# Editing a minibinder against phosphatidylglycerol/phosphatidylinositol transfer protein

The target is phosphatidylglycerol/phosphatidylinositol transfer protein.

Target sequence: MKLLAPLLALAGLHIASAQQLSIKSPRPGTVVHRNTPTAMTVQTENNGTVQEVSVVLSILPCPDGSCPNAGEDLGTILSVGPFQPVGQPPEQTFNITVPDSFPVGYAELVATHFVLRGDKHAPFLQIAGEIVIVV

Starting binder: SKEVALMIVNFIKKNNMPPDTDQLEVLKDYLLSEGVDASKYTDISEYSVEEKQELFDYLADEVLELNQ

Structure prediction before any mutation:
């Protein structure tokens, strides 16, 4: 059976890049109100050395105070679109709204950043997660 | 709610993080709803880092006291 091609495609995706992704705002432990537009700022480094593609912003509940590792589950999608960071360090602010149906309590905001690196456009996935308190 | 107020208090204490305006407002509103007079703490967004910390210390103690 020839199953190597799908596995080789997955092996091209690396998380341990020199590029870093962070959620600058809201900061950890911030109260996030449901059904309320909330500014979420995603910051990256080395923006000029990669081809920006997209970012997915999402939130997942942390039942009993136990948060999943970022990137294993995205939960509720808050935003999907191009990432066009500016400034130094490069960053972009998005307006997200946590839906009323989302449970109150600890939650993890997740930014999933898809970039292409180098002349060969190697795909990289950068993931940042941060704990907030949803009300 | 009691659960959210305790979550805020516990998160800030466990992580040694400076309290922010929204966290303090949630604690204040909870305490007011429970009959603790916290109405004098207005314009919290104008507080310095030190003033927010002092307010947090007071509000957190009240939240923990109510929920012993």
């Amino acid at each position: 059976m020839k199953l190597l091609a799908p596995l080789l495609a997955l092996a091209g995706l690396h998380i341990a890049s020199a590029q870093q992704l962070s959620i600058k705002s809201p900061r950890p432990g911030t109260v996030v109100h449901r059904n309320t537009p909330t500014a979420m700022t995603v910051q990256t480094e080395n923006n000029g050395t990669v081809q920006e593609v997209s970012v997915v912003l999402s939130i997942l509940p942390c039942p009993d105070g136990s948060c999943p590792n970022a990137g294993e589950d995205l939960g509720t999608i808050l935003s999907v679109g191009p990432f066009q960071p500016v400034g130094q360090p490069p960053e972009q602010t998005f307006n997200i709204t946590v839906p009323d149906s989302f449970p109150v309590g600890y939650a993890e905001l997740v930014a999933t950043h898809f970039v292409l690196r180098g002349d060969k456009h190697a795909p990289f996935l950068q993931i940042a997660g941060e704990i907030v308190i949803v009300v | 709610s009691k659960e959210v107020a305790l979550m805020i208090v516990n998160f800030i204490k466990k992580n040694n993080m400076p309290p922010d305006t929204d966290q303090l407002e949630v604690l204040k509103d909870y305490l007011l709803s429970e009959g603790v007079d916290a109405s004098k703490y207005t314009d919290i967004s104008e507080y310095s880092v030190e003033e927010k910390q002092e307010l947090f210390d007071y509000l957190a103690d009240e939240v923990l006291e109510l929920n012993q």

None of these binders has been made or tested; all structures and outcomes are computed predictions.

## P18->Y + D22->I

The starting design is the current lead. Its loop residue P18 forms a backbone hydrogen bond with target R27, and D22, in helix 2, grazes target V31. If built, would the P18->Y + D22->I variant bind better?

Probably not; it is predicted to fall short. It has no reliable placement on the target, so contacts cannot show which edit is responsible.

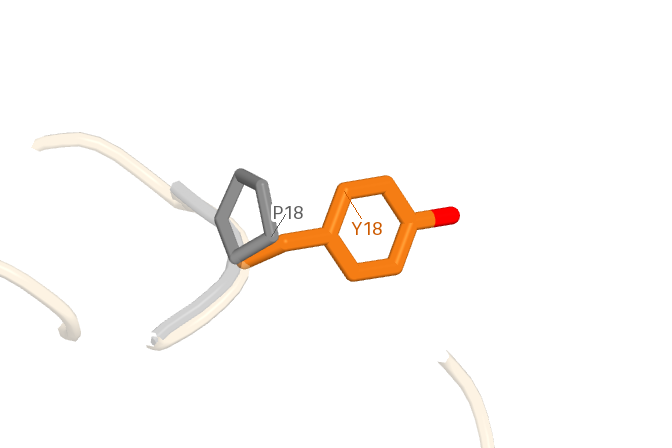
P18->Y, with the old side chain gray and the new one orange; target residues, blue in other close-ups, are too distant to draw. Each close-up shows one of several predicted models, with close polar atoms joined by dashes; a bond that most other predictions lack is treated as absent in the text.

## F11->P + P18->A

Binder F11, in helix 1, rests against target P28, G29, Y106 and I131, while binder P18 bonds to target R27. Does F11->P + P18->A strengthen binding?

No, predicted binding is far weaker, and no convincing complex emerges. Proline removes a well-packed aromatic ring and tends to break helices, making it the likelier cause, though the edits are not separated.

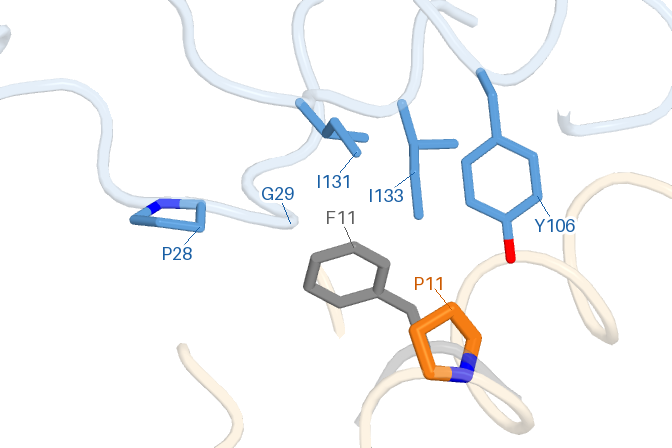
F11->P, laid onto the earlier design's pose, with target P28, G29, Y106, I131 and I133.

## V4->I

Binder V4, early in helix 1, touches target V135. Does V4->I leave affinity unchanged?

No, predicted affinity increases, and this variant becomes the current lead. I4 keeps target V135 and also reaches V104 and I133, although binder D20 stops packing against target R27. The extra carbon probably fills out this hydrophobic patch.

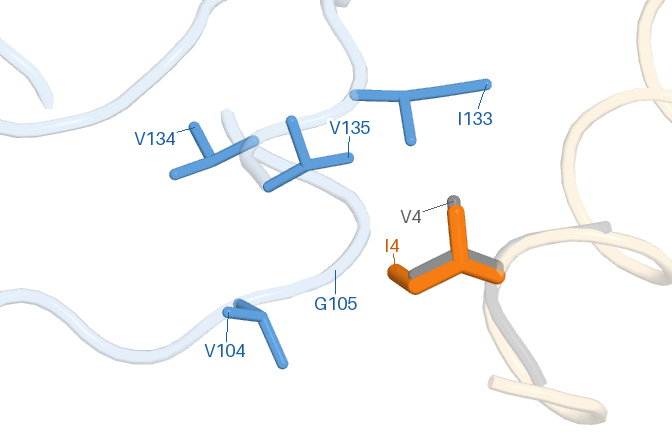
V4->I beside target V104, G105, I133, V134 and V135.

## M7->L + P19->R

In helix 1, binder M7 lies against target G105 and Y106, with a backbone hydrogen bond to Y106. Binder P19, in the loop, brushes target R27. Where does M7->L + P19->R stand relative to the current lead?

Far behind in predicted binding, with no dependable pose. Branched leucine may fit worse than flexible methionine, or arginine may be repelled by target R27.

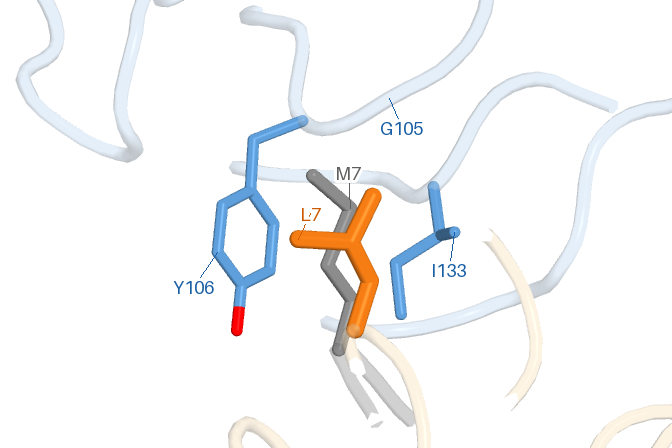
M7->L with target G105, Y106 and I133.

## S33->E

Binder S33, in helix 2, makes no lasting contact with the target. What binding outcome is expected from S33->E?

Likely comparable to the current lead, so the edit is not kept. E33 also stays off the interface. Binder I8 loses a contact with target I133, apparently at little cost.

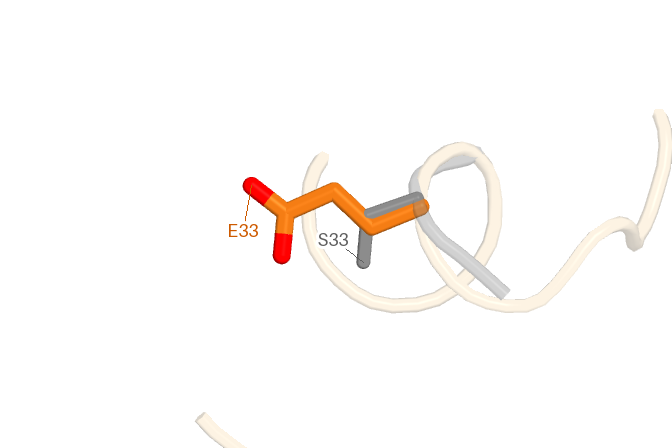
S33->E, with no target residue near enough to draw.

## E46->S

Binder E46 sits in a loop that does not engage the target at this position. If built, would the E46->S variant outbind the current lead?

Probably not; they are predicted to be even, and E46 stays. Serine finds no partner on the target either, which suggests this charge matters little.

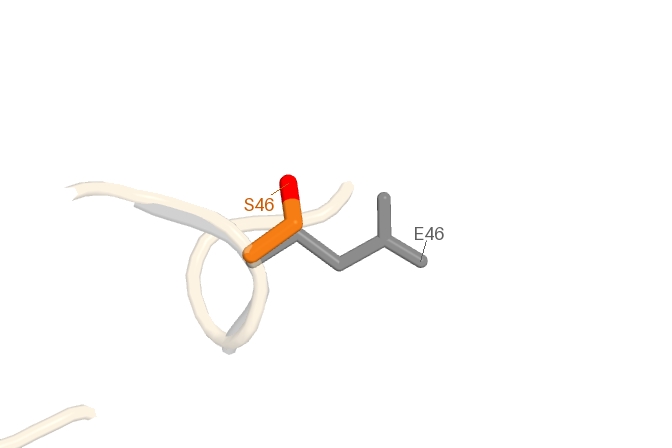
E46->S, with no target residue in drawing range.

## M17->Q + E62->K

In the current lead, loop residue M17 leans on target R27, and E62, in helix 3, is off the interface. Does M17->Q + E62->K strengthen binding?

Yes, predicted binding improves, and both edits enter the current lead. Q17 hydrogen-bonds to the backbone of target P28, while K62 makes no stable contact. An amide plausibly suits this loop backbone better than methionine does, but a contribution from the charge reversal cannot be excluded.

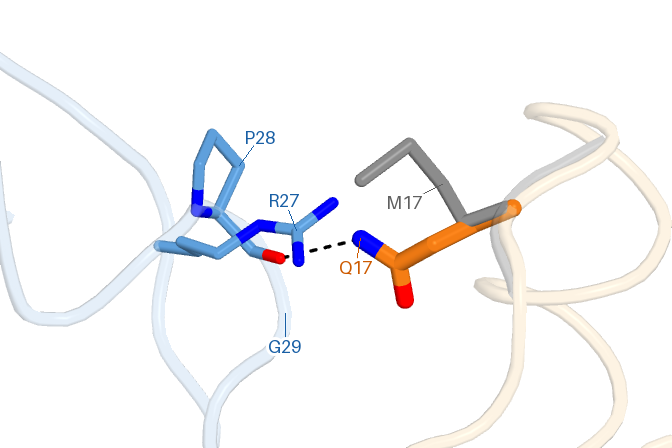
M17->Q with target R27, P28 and G29.

## D20->N

Loop residue D20 only skims target T30 in the current lead. Does D20->N leave affinity intact?

No, predicted affinity drops, and D20 stays. N20 does rest against target R27, but a neutral amide cannot form the salt bridge that aspartate makes in the starting design. Losing negative charge near the arginine is a plausible cause.

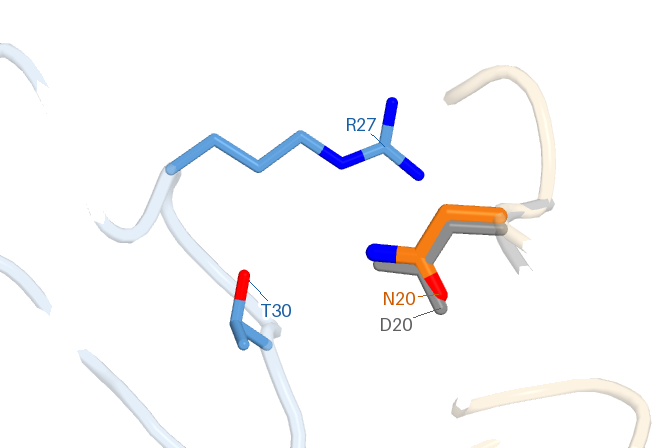
D20->N with target R27 and T30.

## I4->P + V49->K

Binder I4 nestles against target V104, I133 and V135; binder V49, in helix 3, has no regular partner on the target. Where does I4->P + V49->K stand relative to the current lead?

Behind it in predicted binding. P4 keeps target V104 and V135 but misses I133. Binder M7 picks up target I133, and binder Q17 gains a hydrogen bond to target R27, evidently without compensating. Reduced packing at position 4 may explain the loss, though K49 could contribute.

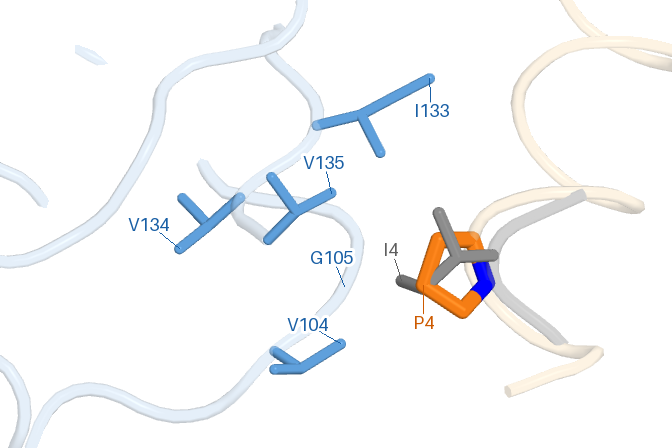
I4->P beside target V104, I133 and V135.

## P18->E

In the current lead, loop residue P18 no longer holds a consistent target contact. What binding outcome is expected from P18->E?

Likely improved, and this variant becomes the current lead. E18 forms a backbone hydrogen bond with target R27, while binder I8 loses touch with target I133. Replacing proline may let the loop settle against the arginine, and the negative charge may add attraction.

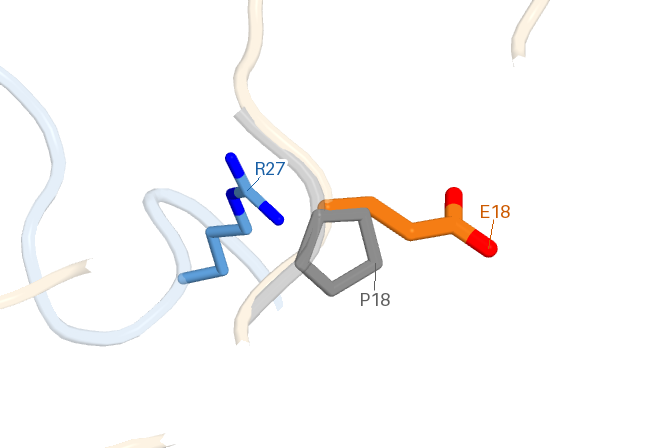
P18->E with target R27.

## I4->M + M7->Q

Binder I4 covers target V104, I133 and V135, and one helical turn along, M7 meets target G105 and Y106. If built, would the I4->M + M7->Q variant bind better than the current lead?

Probably not; it is predicted to fall far short, with no trustworthy placement. Changing one side chain's shape and making its neighbor polar may undo the packing of helix 1, but this pair cannot apportion the damage.

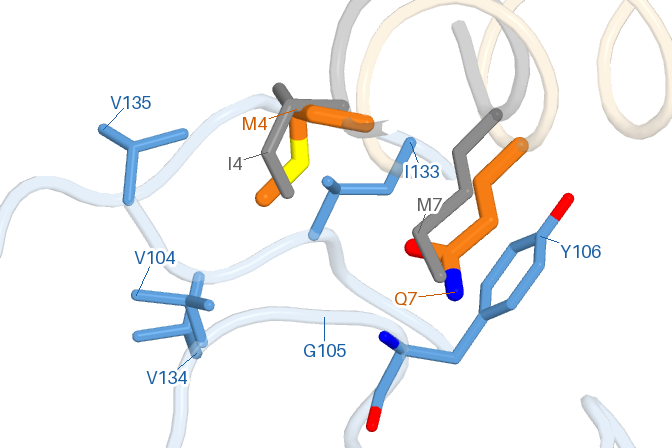
I4->M + M7->Q with target V104, G105, Y106, I133 and V135.

## D22->G + L32->E

Both positions are in binder helix 2, where D22 now presses against target V31 and L32 is off the interface. Does D22->G + L32->E strengthen binding?

Yes, modelled binding is stronger, and both edits join the current lead. G22 only grazes target V31, and E32 makes no persistent contact, so no new interaction explains the gain. Removing a carboxylate from beside a hydrophobic valine might help, but neither edit is tried alone.

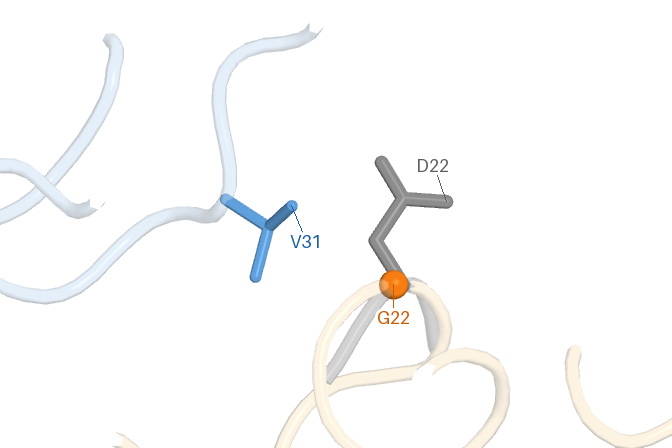
D22->G with target V31.

## D20->W

Binder D20 now lies against target R27 and forms a salt bridge with it. Does D20->W leave affinity intact?

No, predicted affinity drops sharply, and the binder finds no clear pose. Tryptophan removes the charge, as asparagine does, and its bulk may also crowd the loop. Both results point to a need for negative charge here.

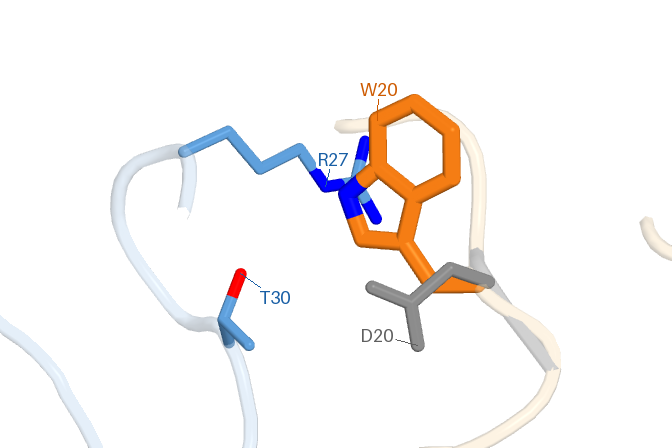
D20->W, laid onto the earlier design's pose, with target R27 and T30.

## I4->E + M7->Q

In binder helix 1, I4 contacts target V104, I133 and V135, and M7 contacts target G105 and Y106. Where does I4->E + M7->Q stand relative to the current lead?

Far behind in predicted binding. Q7 retains methionine's contacts, including the backbone hydrogen bond, but E4 loses target I133. Binder I8 gains target I133 and binder F11 gains target Y106, without rescuing the variant. Burying polar groups, especially a charge among valines, probably costs more than these contacts return.

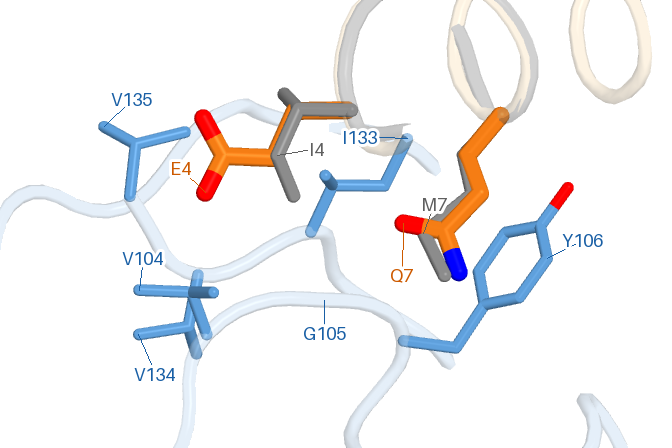
I4->E + M7->Q, the old binder laid onto the new pose, with target V104, G105, Y106, I133 and V135.

## E18->D

Binder E18 holds target R27 through a backbone hydrogen bond. What binding outcome is expected from E18->D?

Likely comparable to the current lead, which keeps E18. D18 preserves both the bond and the charge, so the length of the acidic side chain seems unimportant.

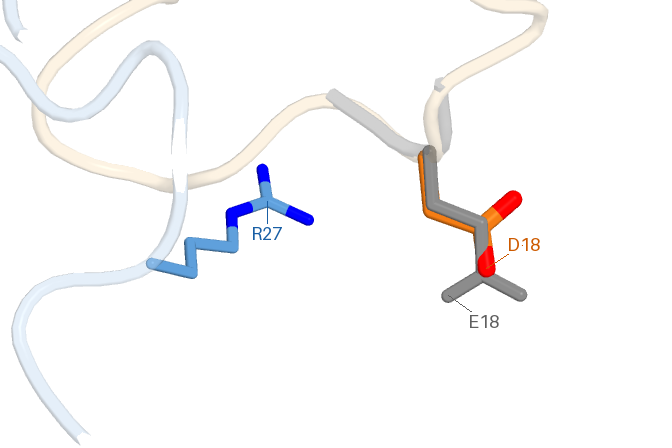
E18->D with target R27.

## F11->S + Q23->L

Binder F11 sits against target P28, G29 and I131. Binder Q23, in helix 2, hydrogen-bonds to target R27 and the backbone of G29. If built, would the F11->S + Q23->L variant outbind the current lead?

Probably not; it is predicted to fall far short, and its pose changes. S11 touches target L74 and bonds to its backbone, while L23 meets target S54, V80 and F114. Losing the ring and the amide together probably leaves too little to hold the original site.

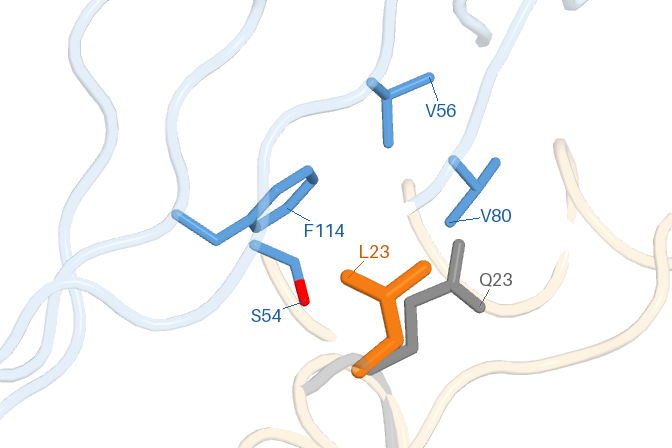
Q23->L, the old binder laid onto the new pose, with target S54, V56, V80 and F114.

## M7->I + Q17->R

Binder M7 touches target G105 and Y106 and has a backbone hydrogen bond to the latter. Binder Q17 lies along target R27 and bonds to the backbone of P28. Does M7->I + Q17->R strengthen binding?

No, predicted binding is much weaker. I7 touches target Y106 and I133, R17 touches target P28, and both hydrogen bonds vanish. Binder I4, F11 and D20 also lose packing against target I133, I131 and R27, respectively. A branched residue at 7, a positive charge near target R27, or both may unsettle the interface.

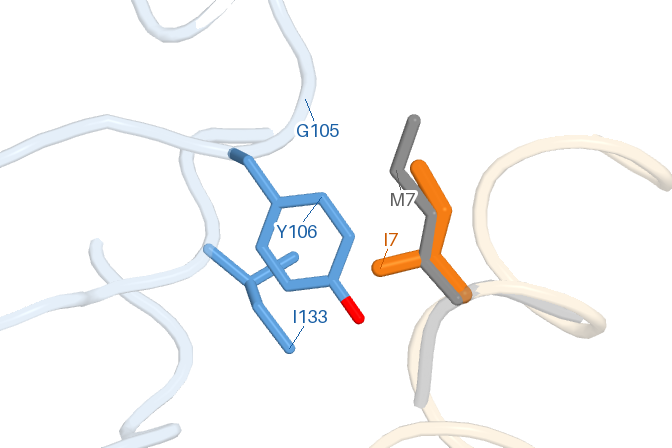
M7->I with target G105, Y106 and I133.

## I4->M

Binder I4 spans target V104, I133 and V135. Does I4->M alone leave affinity intact?

No, predicted affinity falls steeply, and I4 stays. M4 touches target V104, G105 and V135 but misses I133, and binder F11 loses target I131. Hydrophobicity alone seems insufficient without isoleucine's compact, branched shape. This edit could also account for the I4->M + M7->Q result, leaving the separate effect of Q7 unknown.

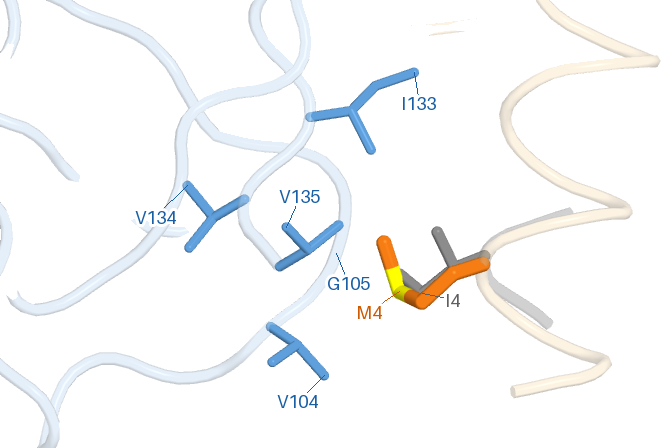
I4->M beside target V104, G105, I133 and V135.

## V4->I + M17->Q + P18->E + D22->G + L32->E + E62->K

The best design overall carries these edits. It is predicted to bind far better than the starting design, and its interface is modelled with confidence.

Final binder: SKEIALMIVNFIKKNNQEPDTGQLEVLKDYLESEGVDASKYTDISEYSVEEKQELFDYLADKVLELNQ

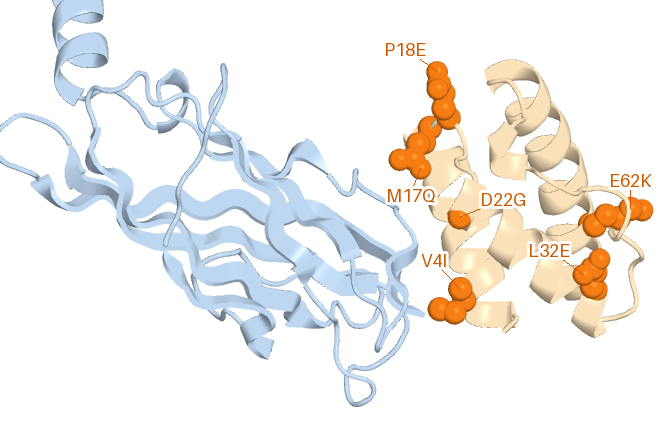
The whole final complex, with the target pale blue, the binder pale orange and side chains that differ from the start as orange spheres.

The predictions favor a binder that lays well-fitted hydrophobic side chains on the target's strands and adjoining loops. Isoleucine at position 4 is the only residue tried there that reaches target V104, I133 and V135 together. Methionine at 7 fits target G105 and Y106, and phenylalanine at 11 covers target P28, G29 and I131, though the evidence for both comes from paired edits. Binder I8 and V26, never edited, rest on target V31.

Around target R27, the predictions favor amides and acids: glutamines at binder positions 17 and 23 to bond with the target's loop backbone, glutamate or aspartate at 18, and aspartate at 20 for the salt bridge. Glycine is accommodated at 22, while the edits at 33 and 46 make little difference.

The predictions argue against reshaping or charging binder position 4, replacing M7, F11 or Q23, and putting a neutral or bulky residue at 20. More tentatively, they also disfavor arginine in the binder loop that faces target R27.